# Reading a nanobody interface on holo-[acyl-carrier-protein] synthase

The starting design is a 112-residue nanobody set against a mostly helical face of bacterial holo-[acyl-carrier-protein] synthase.

Target: MVRGSGIDIVEIKKLDRAVKRWGDVFLKRVYTAKELAYSRSKRHPLQHLAARFAAKEAIFKALGNSPKLNFRDIEIINDVNGRPFCRIKNRKTSIALSLSHTDHYAVASAIL

Starting design: EVQLVESGGGLVQAGGSLRLSCVASGIGANLFYMAWYRQPPGNERDWVATITPFSTSYADSVKGRFTVSRDNAKNTLYLQMNSLEPEDTATYYCWDRSRMIWGQGTLVTVSS

Predicted complex (target, then binder):
Amino acid sequence: MVRGSGIDIVEIKKLDRAVKRWGDVFLKRVYTAKELAYSRSKRHPLQHLAARFAAKEAIFKALGNSPKLNFRDIEIINDVNGRPFCRIKNRKTSIALSLSHTDHYAVASAIL
Amino acid sequence: EVQLVESGGGLVQAGGSLRLSCVASGIGANLFYMAWYRQPPGNERDWVATITPFSTSYADSVKGRFTVSRDNAKNTLYLQMNSLEPEDTATYYCWDRSRMIWGQGTLVTVSS
Repeated sequence: MVRGSGIDIVEIKKLDRAVKRWGDVFLKRVYTAKELAYSRSKRHPLQHLAARFAAKEAIFKALGNSPKLNFRDIEIINDVNGRPFCRIKNRKTSIALSLSHTDHYAVASAIL
Repeated sequence: EVQLVESGGGLVQAGGSLRLSCVASGIGANLFYMAWYRQPPGNERDWVATITPFSTSYADSVKGRFTVSRDNAKNTLYLQMNSLEPEDTATYYCWDRSRMIWGQGTLVTVSS
């Protein structure tokens, strides 16, 4: 069993600038269709997008920065109770995931 | 089709500095999420540094000595390497995580 941890923080204003500059080119290369649909259904979509970006980064770090995973290979999903978890392409690793945000920042932690 | 080309490698004495460049070219070229990896002779590629629109991060072995930066107008990624040590000898590669593509590499040799 591999043990690892990762944490990441995202400034929502900087994410907003990236979305405004590159639009769907940026969004579709980072997020899955399910992640985009979920975030767009929320009152504050940028907060949810930022949290998902932070989560993907935290997970990437926890997995040792392997160059074999792109952004969409790490999909963030919420269960029926709103609890976040992840699916990672070609891996069945259980990861403890916690997300939080303010109006300005989103943060994620990932523990293997 | 996007291509990455590294340059700026060479022979340098321990304690010296080098600045590596990675130029992205091709239709749709952009530098959303870029990383530097290095491959010491006879070894696997090791992660060095990552730059995103939001943050930078570094391997512990290079913190305080290396700085990654980006010039989006020139589609160029940089790695400023200071206080070089013989253990920094490697072929340095830039990597685009969202496209899963590598540059061809540039050799850095640090002599004592």

Numbering runs sequentially along each chain, not by an antibody scheme. The binder's CDR1 lies against the target helix bearing W22 and R29, and CDR2 reaches a hydrophobic patch around target V10, L15 and F53. CDR3 and nearby framework residues meet target E57, F60 and the loop from N65 to N70.

All structures and binding effects here are computed, not observed. Each candidate swaps binder residues in the working design, the best so far, and is compared with it.

## 1. F54H

Binder F54, in CDR2, rests on target V10, K14, L15, F26 and F53. With F54H, binding is expected to decrease. Histidine loses L15 and F26, and its polar ring probably suits this greasy patch less well.

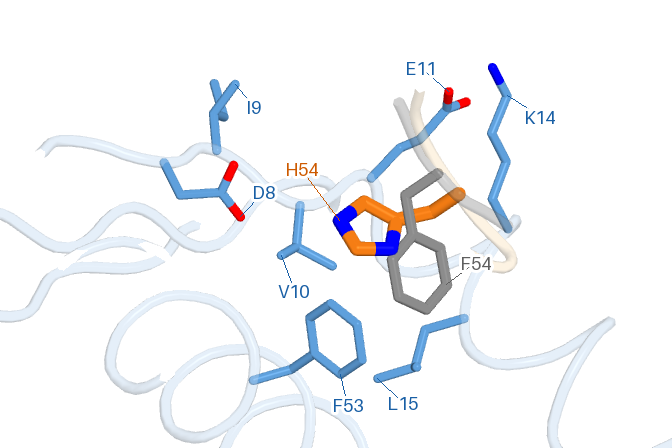
F54H near target V10, K14, L15 and F53, with the old side chain gray, the new one orange and the target blue. The close-ups each come from a single predicted structure, whose polar contacts are dashed; the text follows the consensus of the predictions, so the two can differ.

## 2. P53G

Binder P53, also in CDR2, has no consistent target contact. The P53G mutant should bind about as well as the working design. Glycine makes no steady contact either, and binder N30 loses its hydrogen bond to target R29. Proline's rigidity seems dispensable here.

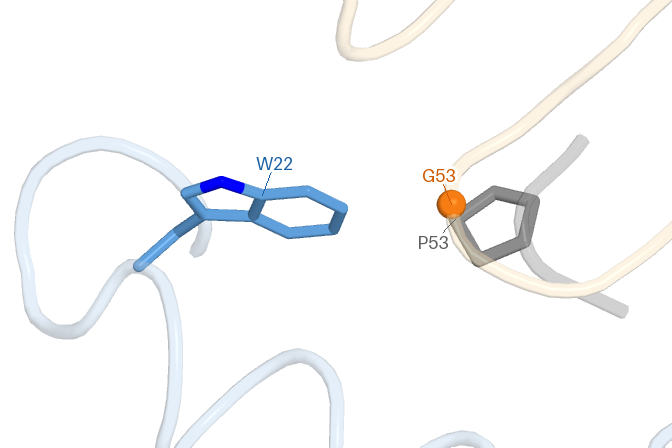
P53G with target W22.

## 3. S98H

Binder S98, in CDR3, leans on target R29. Predicted binding is essentially unaffected by S98H. Histidine keeps that contact while binder Y33 slips off target F53, so the extra bulk apparently buys nothing.

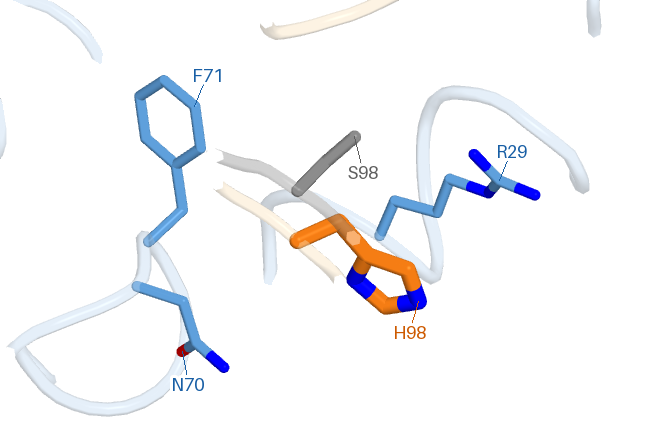
S98H with target R29, N70 and F71.

## 4. R97D

Binder R97, in CDR3, forms a salt bridge with target E57 and lies against F60 and F71. Modeled, R97D appears to impair binding severely. No reliable pose emerges. Aspartate is short and would bring negative charge toward E57, a likely mismatch.

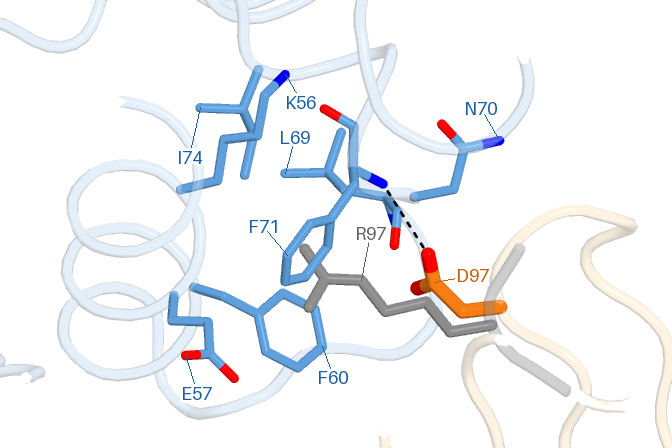
R97D with target E57, F60 and F71.

## 5. S98N

This swap returns to binder S98 and its contact with target R29. With S98N, binding is expected to stay level. Like histidine, asparagine touches R29, and binder Y33 again loses target F53.

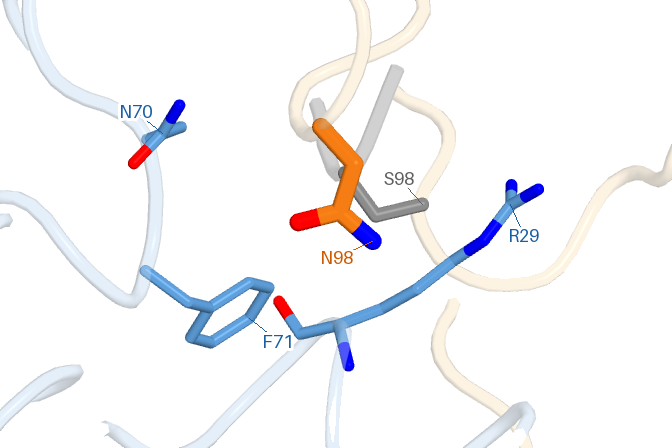
S98N with target R29, N70 and F71.

## 6. T52L + F54L + R97M

Binder T52 has no steady contact, F54 covers the hydrophobic patch, and R97 pairs with target E57. The triple mutant should bind far less avidly. The model cannot place it confidently. Methionine cannot form the salt bridge, but this candidate alone cannot assign blame to any one swap.

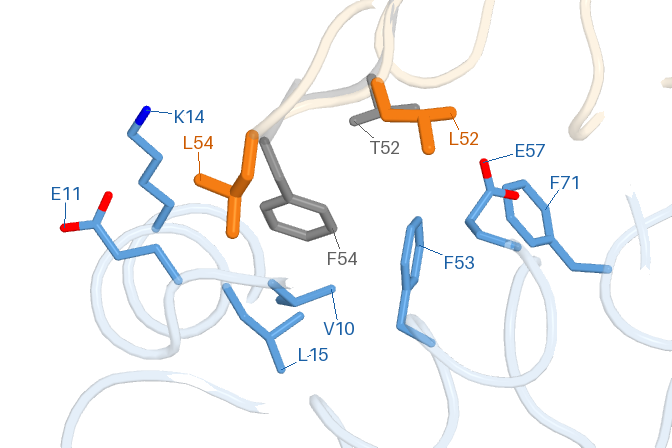
T52L and F54L, laid onto the earlier design's pose, near target V10, L15, F53 and E57.

## 7. R97Q

Binder R97 again gives up its charge, which faces target E57 beside F60 and F71. Predicted binding is about unchanged by R97Q. Glutamine keeps F60 and hydrogen-bonds to the backbone of target L69, while binder P53 gains target W22. These contacts may offset the lost salt bridge.

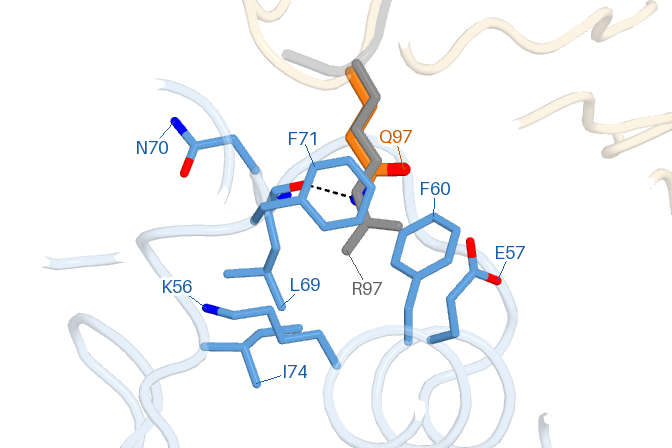
R97Q with target E57, F60 and L69.

## 8. Y33W

Binder Y33, in CDR1, touches target F53 and F71. In the model, Y33W leaves binding much the same. Tryptophan also reaches target F26 and V30, but binder F32 loses target V25. More contact need not mean a better fit.

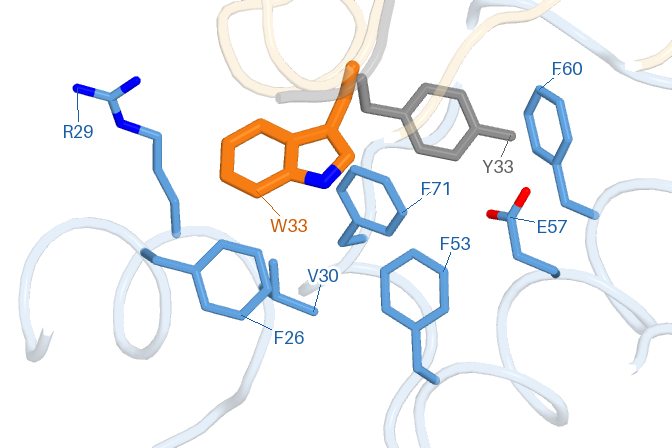
Y33W with target F26, V30, F53 and F71.

## 9. R97L

Binder R97 offers a charged tip to target E57 and a hydrocarbon stem to F60 and F71. With R97L, binding is expected to fall sharply. There is no dependable pose. Leucine lacks the polar end that arginine and glutamine share, which may be why.

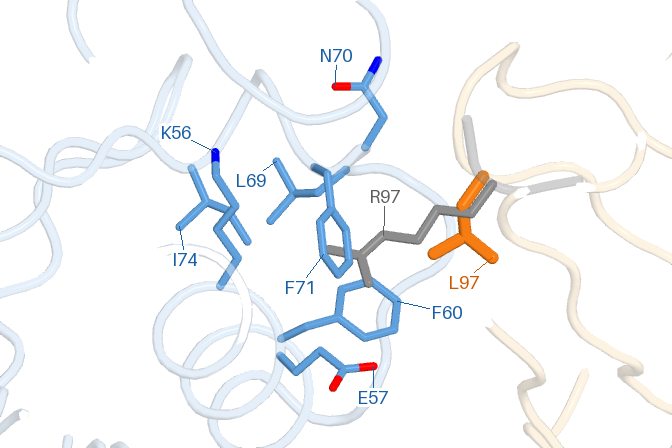
R97L with target E57, F60 and F71.

## 10. R97Y

An aromatic ring now replaces binder R97 beside target E57, F60 and F71. The R97Y mutant should bind less avidly. Tyrosine retains only F60. Its rigid ring probably cannot steer the hydroxyl to a polar partner.

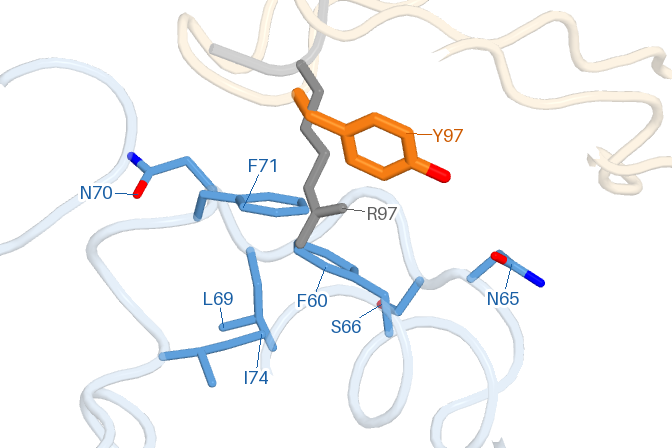
R97Y with target F60, L69 and F71.

## 11. F54E

Binder F54 sits among target V10, L15, F26 and F53, with K14 alongside. Predicted binding suffers badly with F54E. No convincing pose remains. Even with K14 nearby, burying a carboxylate in this patch is probably too costly.

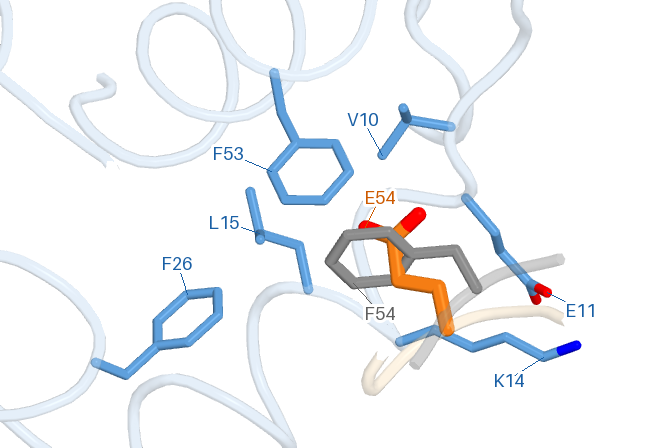
F54E with target V10, K14, L15 and F53.

## 12. F32V

Binder F32, in CDR1, spans target W22, V25, F26 and R29. Modeled, F32V appears to leave binding about level. Valine touches only W22, and the contacts do not explain why the loss costs so little.

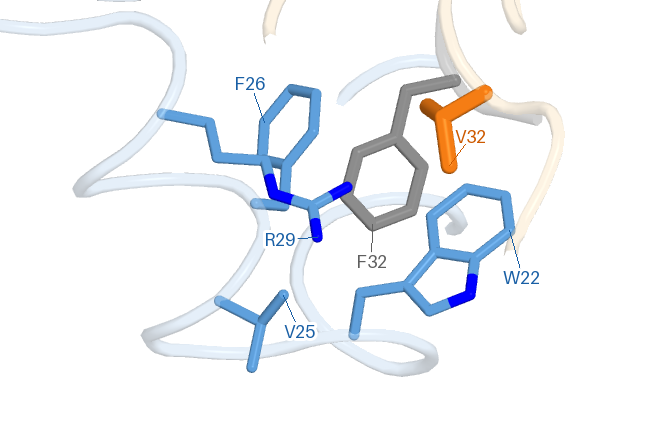
F32V with target W22, V25, F26 and R29.

## 13. F32L + R99K + M100K

Binder F32 lies along the W22 helix, R99 sits near the like-charged target R29, and M100 rests on target K68, L69 and N70. With all three swaps, binding is expected to hold steady. Binder L32 keeps only W22, and K99 touches R29 with the repulsion unresolved. K100 gains a salt bridge to target D73 and a hydrogen bond to the K68 backbone. Gains and losses may cancel.

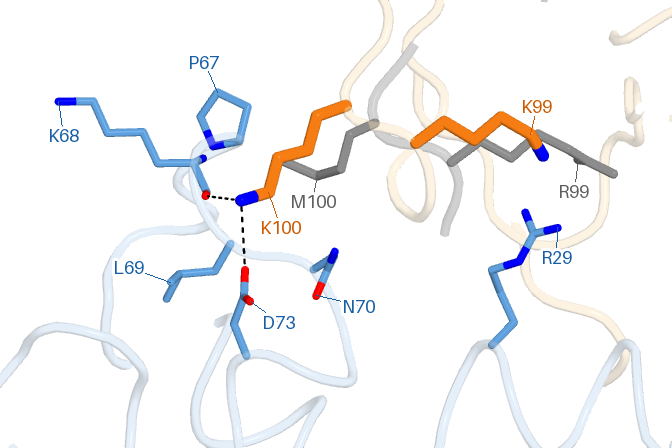
R99K and M100K with target R29, K68, N70 and D73.

## 14. F54L

Binder F54, on the hydrophobic patch, is now swapped to leucine alone. The F54L mutant should bind more avidly, and it becomes the working design. Leucine keeps target V10, K14, L15 and F53 but loses F26, while binder P53 gains target W22. A smaller, still nonpolar side chain may let CDR2 settle better. Candidate 6's trouble therefore probably lies with its other swaps or the combination.

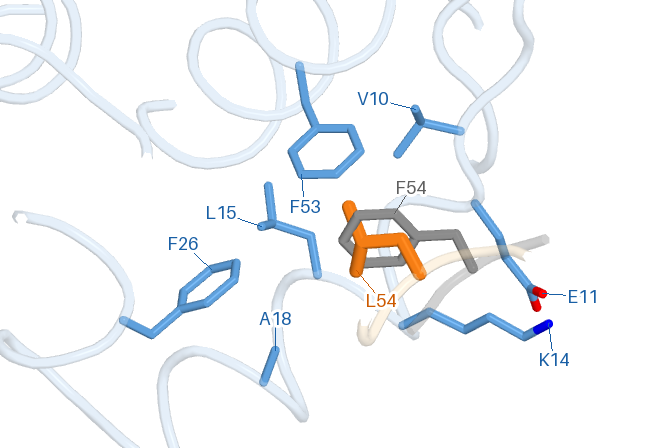
F54L with target V10, K14, L15 and F53.

## 15. Y33A

In the new working design, binder Y33 hydrogen-bonds to target E57 and touches F71. Predicted binding improves with Y33A, and the swap is kept. Alanine retains only F71, so the contacts do not explain the gain. Relief of crowding is possible, though the larger tryptophan was tolerated earlier.

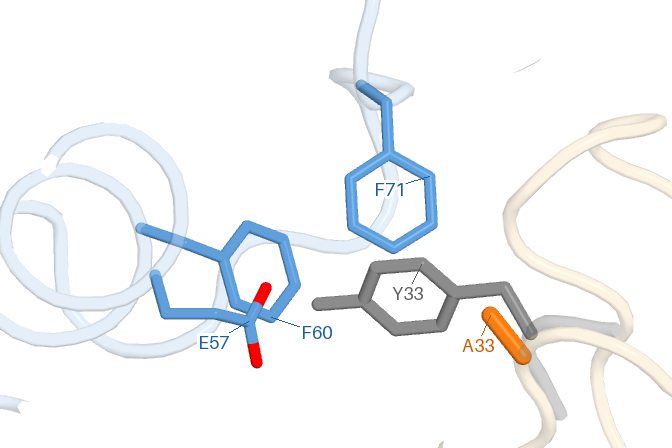
Y33A with target E57, F60 and F71.

## 16. R97F

Binder R97 still pairs with target E57 and lies on F60 and F71. In the model, R97F greatly impairs binding. Phenylalanine keeps only F60. Binder T52 and S55 gain hydrogen bonds to E57, but S98 loses target R29 and M100 loses target L69. As with leucine, a wholly nonpolar residue seems ill suited here.

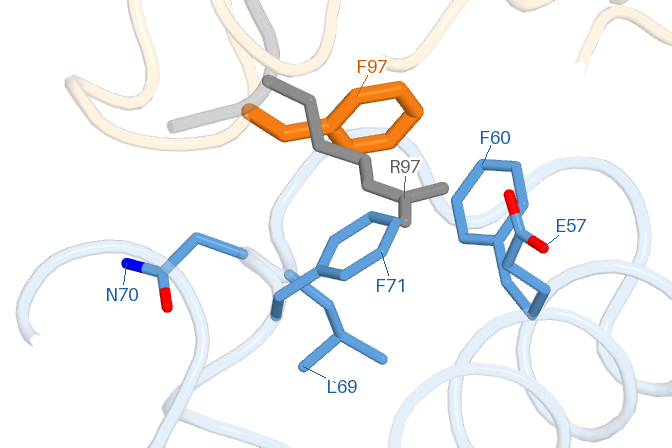
R97F with target E57, F60 and F71.

## 17. S98T

Binder S98 touches target R29 without hydrogen-bonding to it. With S98T, binding is expected to increase, and the swap is carried forward. Threonine both touches and hydrogen-bonds to R29, perhaps because its branch orients the hydroxyl. Binder N30 now bonds to R29 through its backbone, while binder P53 gains target A18 and binder N72 reaches target W22.

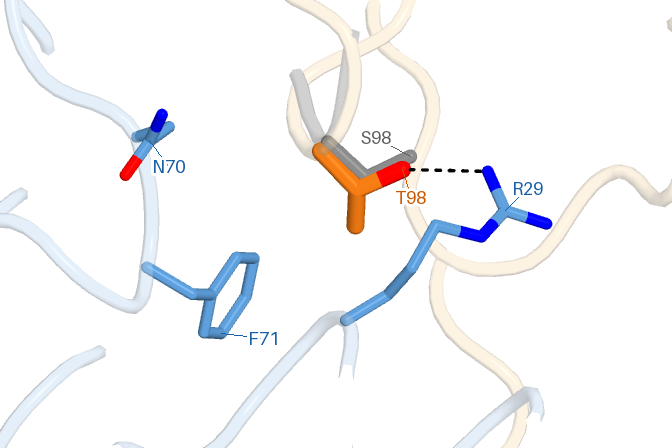
S98T with target R29, N70 and F71.

## 18. N30D + F32L + S57D

Binder N30 holds that backbone bond to target R29, F32 spans the W22 helix, and S57, in CDR2, grazes target K61. This mutant should bind more avidly, and it becomes the working design. Binder D30 forms a salt bridge with R29 and touches W22, while L32 keeps the phenylalanine's contacts. Binder D57 pairs with K61 despite sitting near the acidic target D8, and T98 gains target F71. Charge pairing is a plausible cause, but no single swap can take the credit.

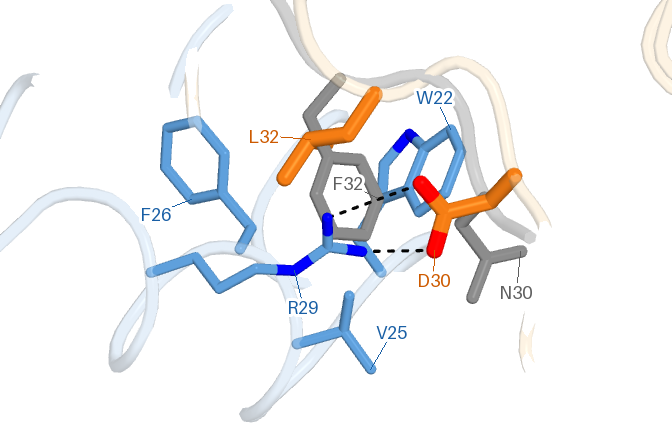
N30D and F32L with target W22, V25, F26 and R29.

## 19. W95R

Binder W95, in CDR3, rests on target P67. Predicted binding is about unaffected by W95R, so tryptophan stays. Arginine hydrogen-bonds to target N70 and the backbones of P67 and L69. Other contacts shift: binder D96 pairs with target R29, for example, while P53 loses target W22. Polar bonding seems to replace packing at no net gain.

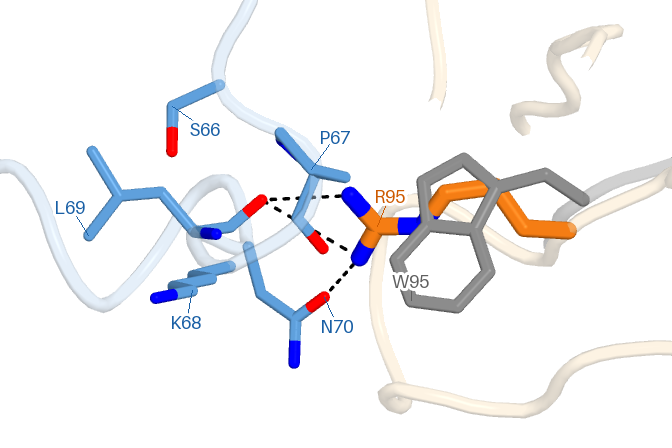
W95R with target P67, L69 and N70.

## What this target wants

The best design is candidate 18, carrying N30D + F32L + Y33A + F54L + S57D + S98T. It has a confidently modeled interface and is predicted to bind far better than the start.

Final design: EVQLVESGGGLVQAGGSLRLSCVASGIGADLLAMAWYRQPPGNERDWVATITPLSTDYADSVKGRFTVSRDNAKNTLYLQMNSLEPEDTATYYCWDRTRMIWGQGTLVTVSS

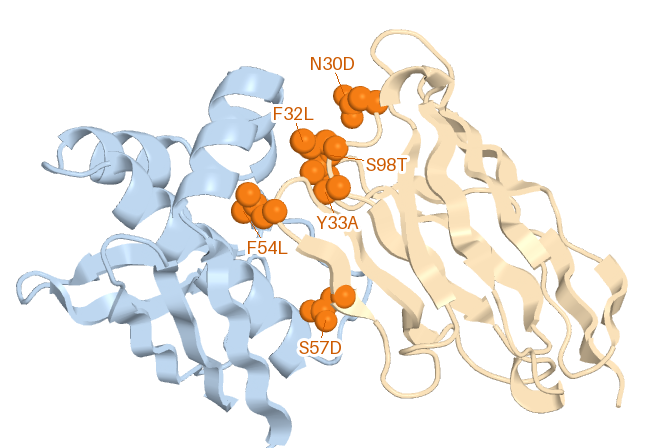
The final complex, with the target pale blue, the binder pale orange and side chains that differ from the start as orange spheres.

The predictions favor a nonpolar residue at binder position 54, against target V10, L15 and F53. Leucine does best, histidine is worse than phenylalanine, and glutamate is far worse. At binder 97 they favor a long, flexible side chain with a polar tip: arginine paired with target E57, or glutamine reaching the target backbone. Avoid aspartate, leucine and aromatic rings there.

Around target R29, the models favor threonine at binder 98. Aspartates at binder 30 and 57, facing target R29 and K61, belong to a favored combination, although neither is tested alone. Bulk seems unnecessary in CDR1, where alanine is preferred at 33 and smaller hydrophobic residues suffice at 32. Binder W95 and M100 cover the target's P67 loop alongside framework Y37, W47 and W102, and basic replacements at 95 or 100 bring new polar contacts but no predicted gain.